# Side-chain replacements in a minibinder against a fungal cyclin

The target is a cyclin from Fungi incertae sedis.

Target sequence: MSNSSEIYIVPEQFYELDQSHLVRLVADMLTRLIEHNDRIPWKPDSITRFHSRSPPGISVHDYLQRIVKYTPVERAVLIVILIYIDRVCAKHPNFIISSLTLHRYLITAVTVGSKALCDSYCTNSHYAKVGGVSTMELNLLELEFTFYMEWDLIVSGEVIQTYYTNLVREHPSYQFSSSDTPTVSDHSIDDSSDYQINNNTATTFIN

Starting minibinder: MSEAEKLAIEYMKVAGETGNLDEVKRYLKENLNKKQLRKVLKEIKKKGEDYVKEYGADFRFTILETIKYIHKLLSQ

A model of the two together, with the target as the first chain:
Amino acid sequence: MSNSSEIYIVPEQFYELDQSHLVRLVADMLTRLIEHNDRIPWKPDSITRFHSRSPPGISVHDYLQRIVKYTPVERAVLIVILIYIDRVCAKHPNFIISSLTLHRYLITAVTVGSKALCDSYCTNSHYAKVGGVSTMELNLLELEFTFYMEWDLIVSGEVIQTYYTNLVREHPSYQFSSSDTPTVSDHSIDDSSDYQINNNTATTFIN
Amino acid sequence: MSEAEKLAIEYMKVAGETGNLDEVKRYLKENLNKKQLRKVLKEIKKKGEDYVKEYGADFRFTILETIKYIHKLLSQ
């Protein structure tokens, strides 16, 4: 258990950050997201292939750490996990990232993001083994997710950098060396993208 | 779509059968401007699920690699 009052000074550029810190930034954001979204009432028509029968016993942090340990996943792909959540939720408001869907989502997003953004990646049998699913199940998850995303899978470095910057600025344990600069992402992207990182990706689907 | 844009789709379909993307990549690079490349990209994304249903799940790889290459050309 690390001390909770420690402040880490991190580099401005996401590709320079130590991977363990990036995992913490991403996992902490995902934890906040599912804590919010677990309050959304269950609906039969929102069930997807990503749903498990009960929340997995492994934490978000430990699951993401397992993926990073046993795959050569790139720093960019770790951030893209969040970008893909924003995109898929915008296209499918009934698609909810919750404690019941997150783990199957994570291994799927890593698989799809690695193939979309990187020159090299693992086999599906390797990703499936790391993710704790059968290869056949991962193949189906990958296909279904690609369709939900409408093939909108390519992400620029500029967008990835913006998400990283926001992760750091919103996390109480991390800051840049010049952290007195105001939050900058509120108007530079789609009219709701800043909110999607914080609370918008935890969207309540009341309609 | 123009005939040149339609031909890009046909090259992609052939690449799915042969497993060789070299000809579709060369065609995209040499025969389409950025406006045309954006049109082809939109069409591939719109029809991508239909292509997979018609040609099988393995065609997803060919579609994704074609999309990646178009984005590479557009970023130049």

Every structure and binding outcome here is a computed prediction, with no experimental measurement behind it.

1. Engineered into the starting binder, our first working design, the L64->Q replacement is predicted to loosen binding greatly. L64 sits on the binder's helix 4 and rests against the target's K115 and A116. With glutamine there, the binder can no longer be placed reliably on the target. An alanine methyl group and the hydrocarbon stem of a lysine make a greasy surface, so a likely explanation is that the polar amide would have to give up water without finding good hydrogen-bond partners. L64 stays.

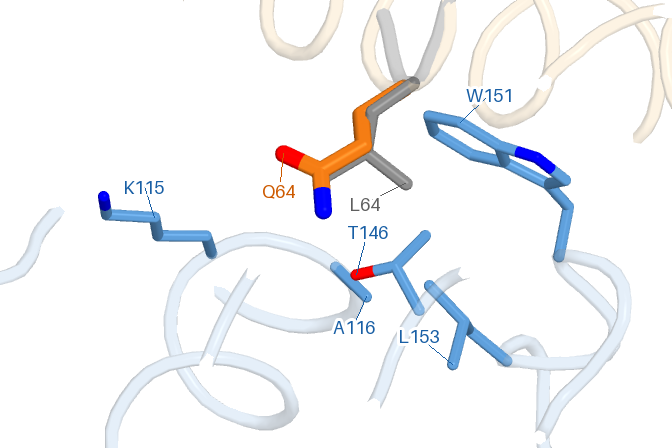
L64->Q beside target K115, A116, T146, W151 and L153, with the old side chain in gray, the new one in orange and the target's residues in blue. These views use one predicted model apiece and draw its polar contacts as dashes; the text goes by what most predictions agree on, which may be fewer bonds.

2. Predicted binding after V52->E deteriorates sharply. V52, on helix 3, nestles against the rings of the target's F147 and W151, whereas the glutamate variant has no dependable bound arrangement. Burying a carboxylate is costly unless something compensates for its charge, and these aromatic neighbors probably cannot. The working design keeps V52.

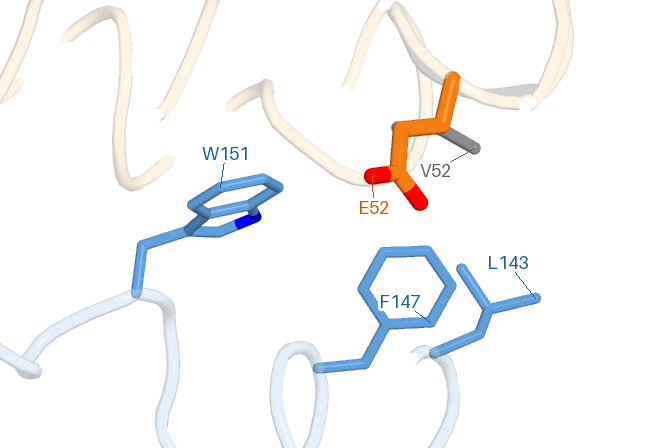
V52->E with target residues L143, F147 and W151.

3. H71->Y: modelled binding falls far below that of the working design. Both histidine and tyrosine at this helix 4 position lean on the target's I154, while farther along the helix the binder's R60 stops packing against target E142. The larger ring may nudge the helix out of its preferred seat, although the contact changes alone hardly account for so large a drop. H71 is retained.

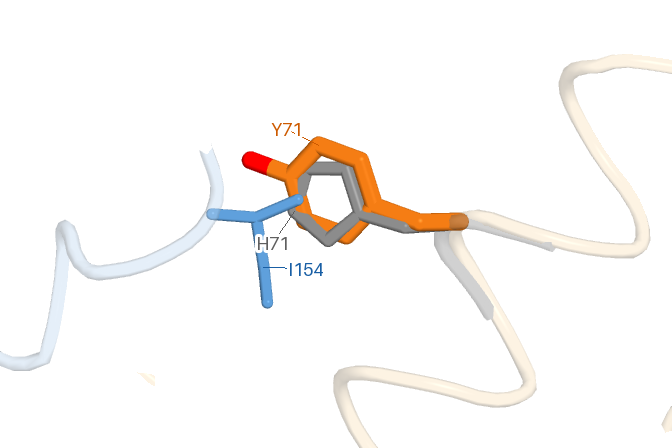
H71->Y next to target residue I154.

4. According to the structural model, E65->G decreases binding to the target. E65, on helix 4, only grazes the target's K115 and Y121, and glycine makes no lasting contact. The binder's R60 also loses its packing against target E142 and L143. Glycine makes a backbone more flexible and tends to destabilize helices, so the cost may come from loosening the helix that presents other interface residues. The replacement is dropped.

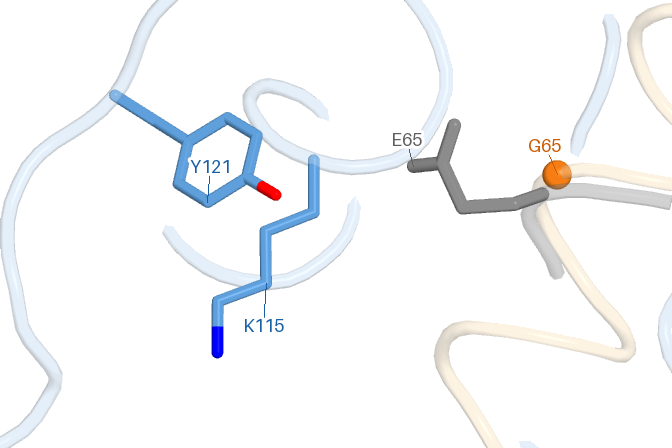
E65->G with target residues K115 and Y121.

5. Introduced into the working design, E49->I is expected to weaken binding. On helix 3, glutamate and isoleucine both lie against the target's F147, but in the variant the binder's R60 no longer packs against target E142 and L143. A hydrophobic side chain might seem a natural partner for phenylalanine, yet greasiness alone is apparently not enough here. The local contacts do not show why, and E49 remains.

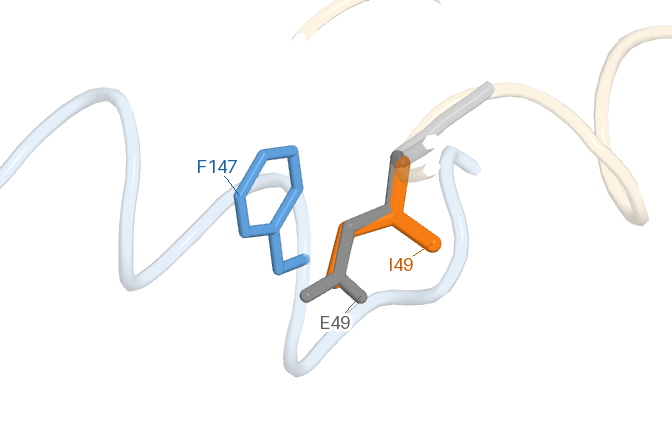
E49->I next to target residue F147.

6. With Y11->L and E49->R made together, predicted binding improves. Position 11, on helix 1, has no persistent contact with the target as either tyrosine or leucine. R49 lies against target F147 as the glutamate did, and the binder's R60 gives up its packing against target E142 and W151. Arginine's long stem and flat, positive tip can suit an aromatic ring, while L11 could affect the binder's own fold. The contacts do not explain the gain, and neither replacement is tested alone, so the credit belongs to the pair. Both enter the working design.

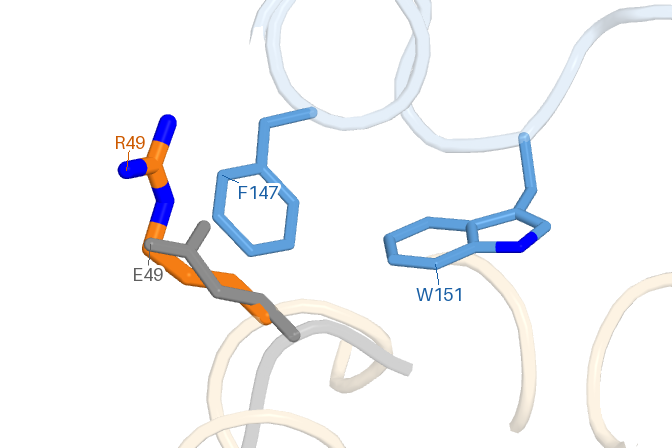
E49->R with target residues F147 and W151.

7. H71->V: computed binding holds roughly steady versus the working design. Valine keeps the contact with the target's I154, and the binder's R60 regains its packing against target W151, along with a backbone hydrogen bond to that residue. Set beside the tyrosine variant, this suggests that position 71 has no special need for histidine's chemistry, provided the side chain is compact. With no clear gain, the working design keeps H71.

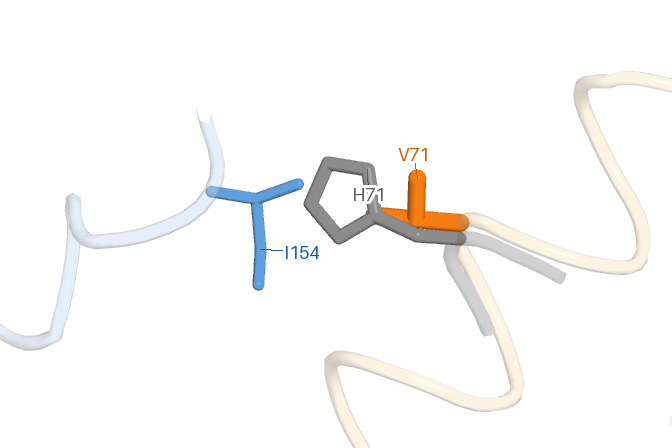
H71->V next to target residue I154.

8. In the structural model, I63->M combined with E65->P greatly decreases binding. Beforehand, I63 on helix 4 presses against the target's W151, and E65 just brushes target Y121. Afterward, no trustworthy binding position emerges. Proline lacks the backbone NH that a helix uses for hydrogen bonding, making it a plausible culprit in the middle of helix 4. Flexible methionine could also fit W151 less well, and this variant cannot separate the effects. Neither replacement is kept.

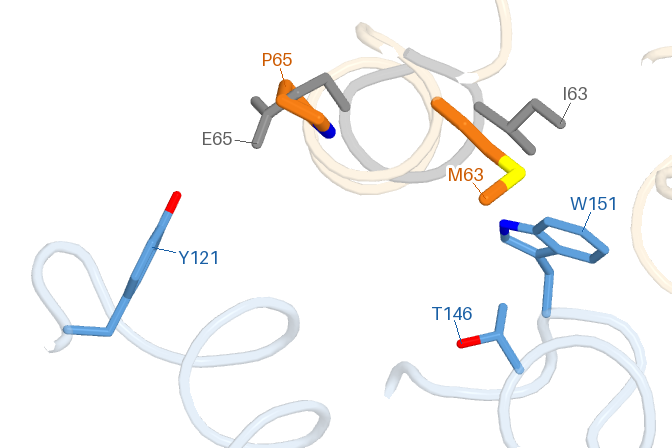
I63->M and E65->P, laid onto the earlier design's pose, with target residues Y121, T146 and W151.

9. Built into the working design together, L64->R and E65->D are predicted to loosen binding severely. L64 had been seated against the target's K115 and A116, with E65 skimming target Y121, but the variant's placement is too uncertain to assign contacts. Arginine would bring a positive charge close to K115 on a largely nonpolar patch, and aspartate supports helices less well than glutamate. Either could contribute, though the result echoes the glutamine variant at position 64. Both are discarded.

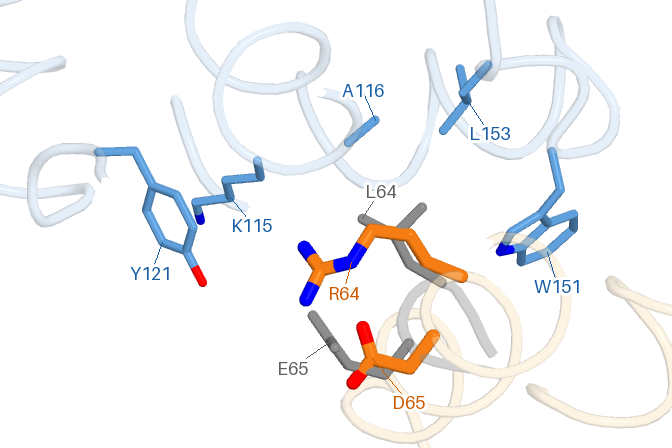
L64->R and E65->D with target residues K115, A116, Y121, W151 and L153.

10. Modelled binding of the target after R60->Y improves. R60, on helix 4, forms a salt bridge with the target's E142 and touches L143. Tyrosine spreads across target E142, L143, T146 and W151, and makes a hydrogen bond to T146. The arginine's salt bridge is gone, as is one between binder K45 and target D152. The likely lesson is that a rigid ring fitting a mixed surface, with a partner for its hydroxyl, can be worth more than charge pairs that compete with water. Y60 joins the working design.

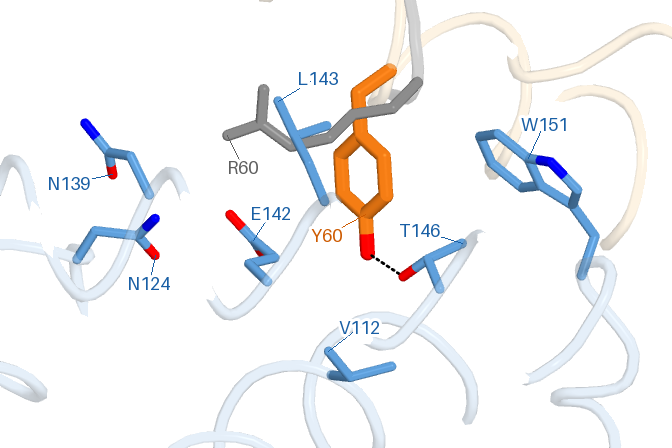
R60->Y among target residues including E142, L143, T146 and W151.

11. I67->W: predicted binding deteriorates steeply versus the working design. I67, on helix 4, meets the target's W151, and tryptophan also reaches target A116, L153 and I154. Elsewhere, binder I44 picks up target W151, but binder K45 trades W151 for E150, binder V52 trades W151 for L143, and binder L64 leaves A116. The bulky ring seems to win its contacts by displacing its neighbors, a reminder that touching more of the target need not mean fitting it better. I67 stays.

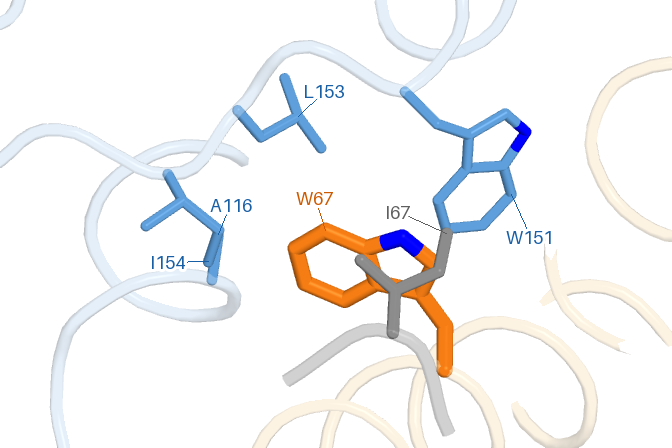
I67->W with target residues A116, W151, L153 and I154.

12. According to the model, I63->V together with L64->Y reduces binding by a wide margin. The original helix 4 residues cover neighboring patches of the target, I63 on W151 and L64 on K115 and A116, and the variant finds no convincing way to dock. Valine may leave a gap while tyrosine overfills the space next to it, but their separate effects are unknown. The working design is unchanged.

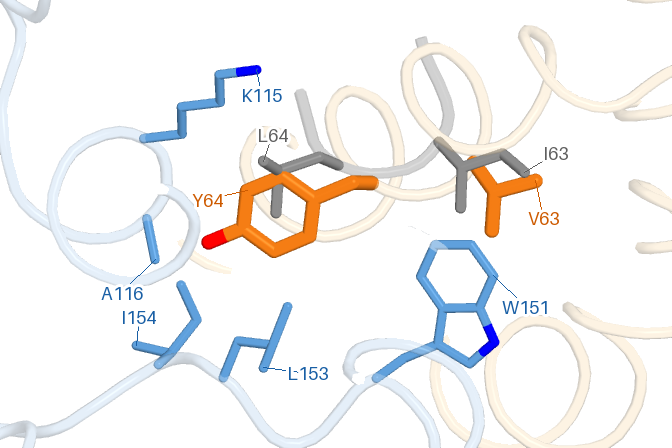
L64->Y and I63->V with target residues K115, A116, W151, L153 and I154.

13. Placed in the working design, Y60->M is predicted to loosen binding. Methionine still reaches the target's E142 and L143, but it loses the tyrosine's contacts with T146 and W151, including the hydrogen bond to T146. This supports the idea that tyrosine offers more than general hydrophobicity, though it does not tell us whether the ring or the hydroxyl matters more. Y60 is retained.

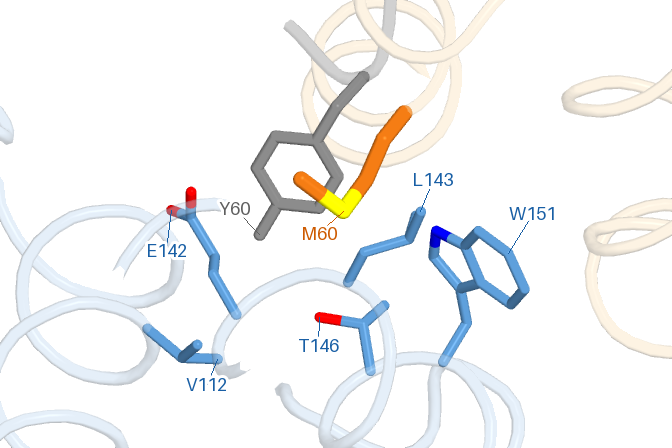
Y60->M with target residues V112, E142, L143, T146 and W151.

14. Computed binding after K45->W deteriorates drastically. K45, on helix 3, lies along the target's W151, and with tryptophan in its place the complex cannot be modelled with any certainty. Lysine can lay its slender hydrocarbon stem against a ring while keeping its charge in water. A broad, rigid indole probably cannot occupy the same space. The working design keeps K45.

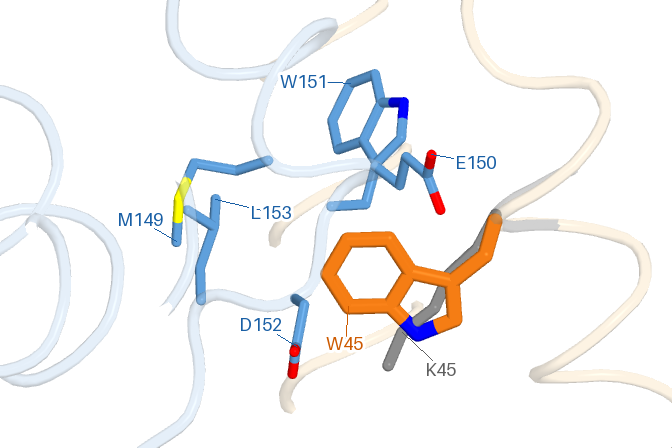
K45->W, laid onto the earlier design's pose, with target residues M149, E150, W151, D152 and L153.

15. R49->L with H71->F: expected binding is far weaker than that of the working design. L49 still touches the target's F147 and F71 still touches its I154, but binder V52 loses contact with target W151. Each replacement resembles an earlier setback, namely an aliphatic residue at 49 and a six-membered ring at 71. Both may therefore contribute, in unknown proportions, and neither is carried forward.

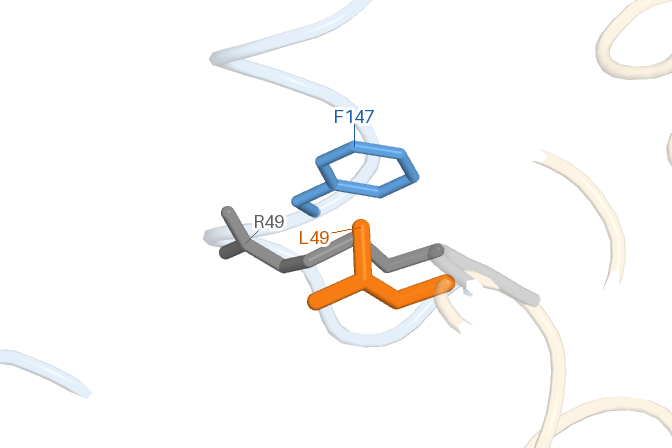
R49->L next to target residue F147.

16. The structural model indicates that R49->Y plus V52->F strongly decreases binding. Y49 maintains the contact with the target's F147, but F52 meets target L143 instead of the F147 and W151 rings that valine touched. Binder Y60 also loses its hydrogen bond to target T146. Two large rings about a turn apart on helix 3 may crowd this part of the interface, though neither can be blamed individually. Both are dropped.

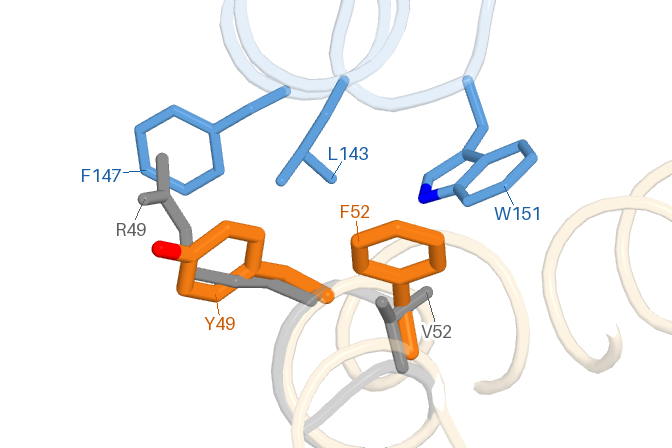
R49->Y and V52->F with target residues L143, F147 and W151.

The best design overall is variant 10, which carries Y11->L, E49->R and R60->Y. It is predicted to bind far better than the starting minibinder, and its interface is modelled with confidence.

Final sequence: MSEAEKLAIELMKVAGETGNLDEVKRYLKENLNKKQLRKVLKEIKKKGRDYVKEYGADFYFTILETIKYIHKLLSQ

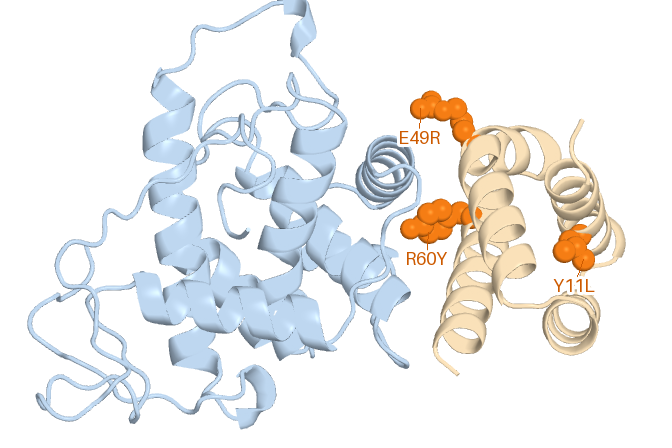
The whole final complex, with the target in pale blue, the binder in pale orange and the side chains that differ from the start as orange spheres.

For this cyclin, the predictions favor a binder whose helices 3 and 4 fit closely around the target's W151. Binder K45, V52, Y60, I63 and I67 all touch that residue. The favored side chains are a slender lysine at 45, a small hydrophobic valine at 52 and isoleucines at 63 and 67, although 63 is only ever changed alongside another position. At 60, tyrosine does better than arginine or methionine, probably because it spans the target surface from E142 to W151 and hydrogen-bonds to T146.

Around this center, the models prefer leucine at binder position 64, against target K115 and A116. Binder F61 also touches K115, and binder K68 hydrogen-bonds to the K115 backbone while resting on A116, but neither is varied. Position 71 suits a compact residue, histidine or valine, against target I154. Arginine is the favored occupant of position 49 beside target F147, with the caveat that its gain comes together with L11.

The predictions argue against polar or charged residues at binder positions 52 and 64, and against helix-weakening residues such as glycine at 65, even though that position hardly meets the target. They also disfavor added bulk: larger aromatic side chains fare poorly on their own at 45, 67 and 71, and as part of paired replacements at 49, 52 and 64. Of the positions tried, only 60 rewards a new large ring, which there extends across the target while the surrounding hydrophobic contacts stay in place.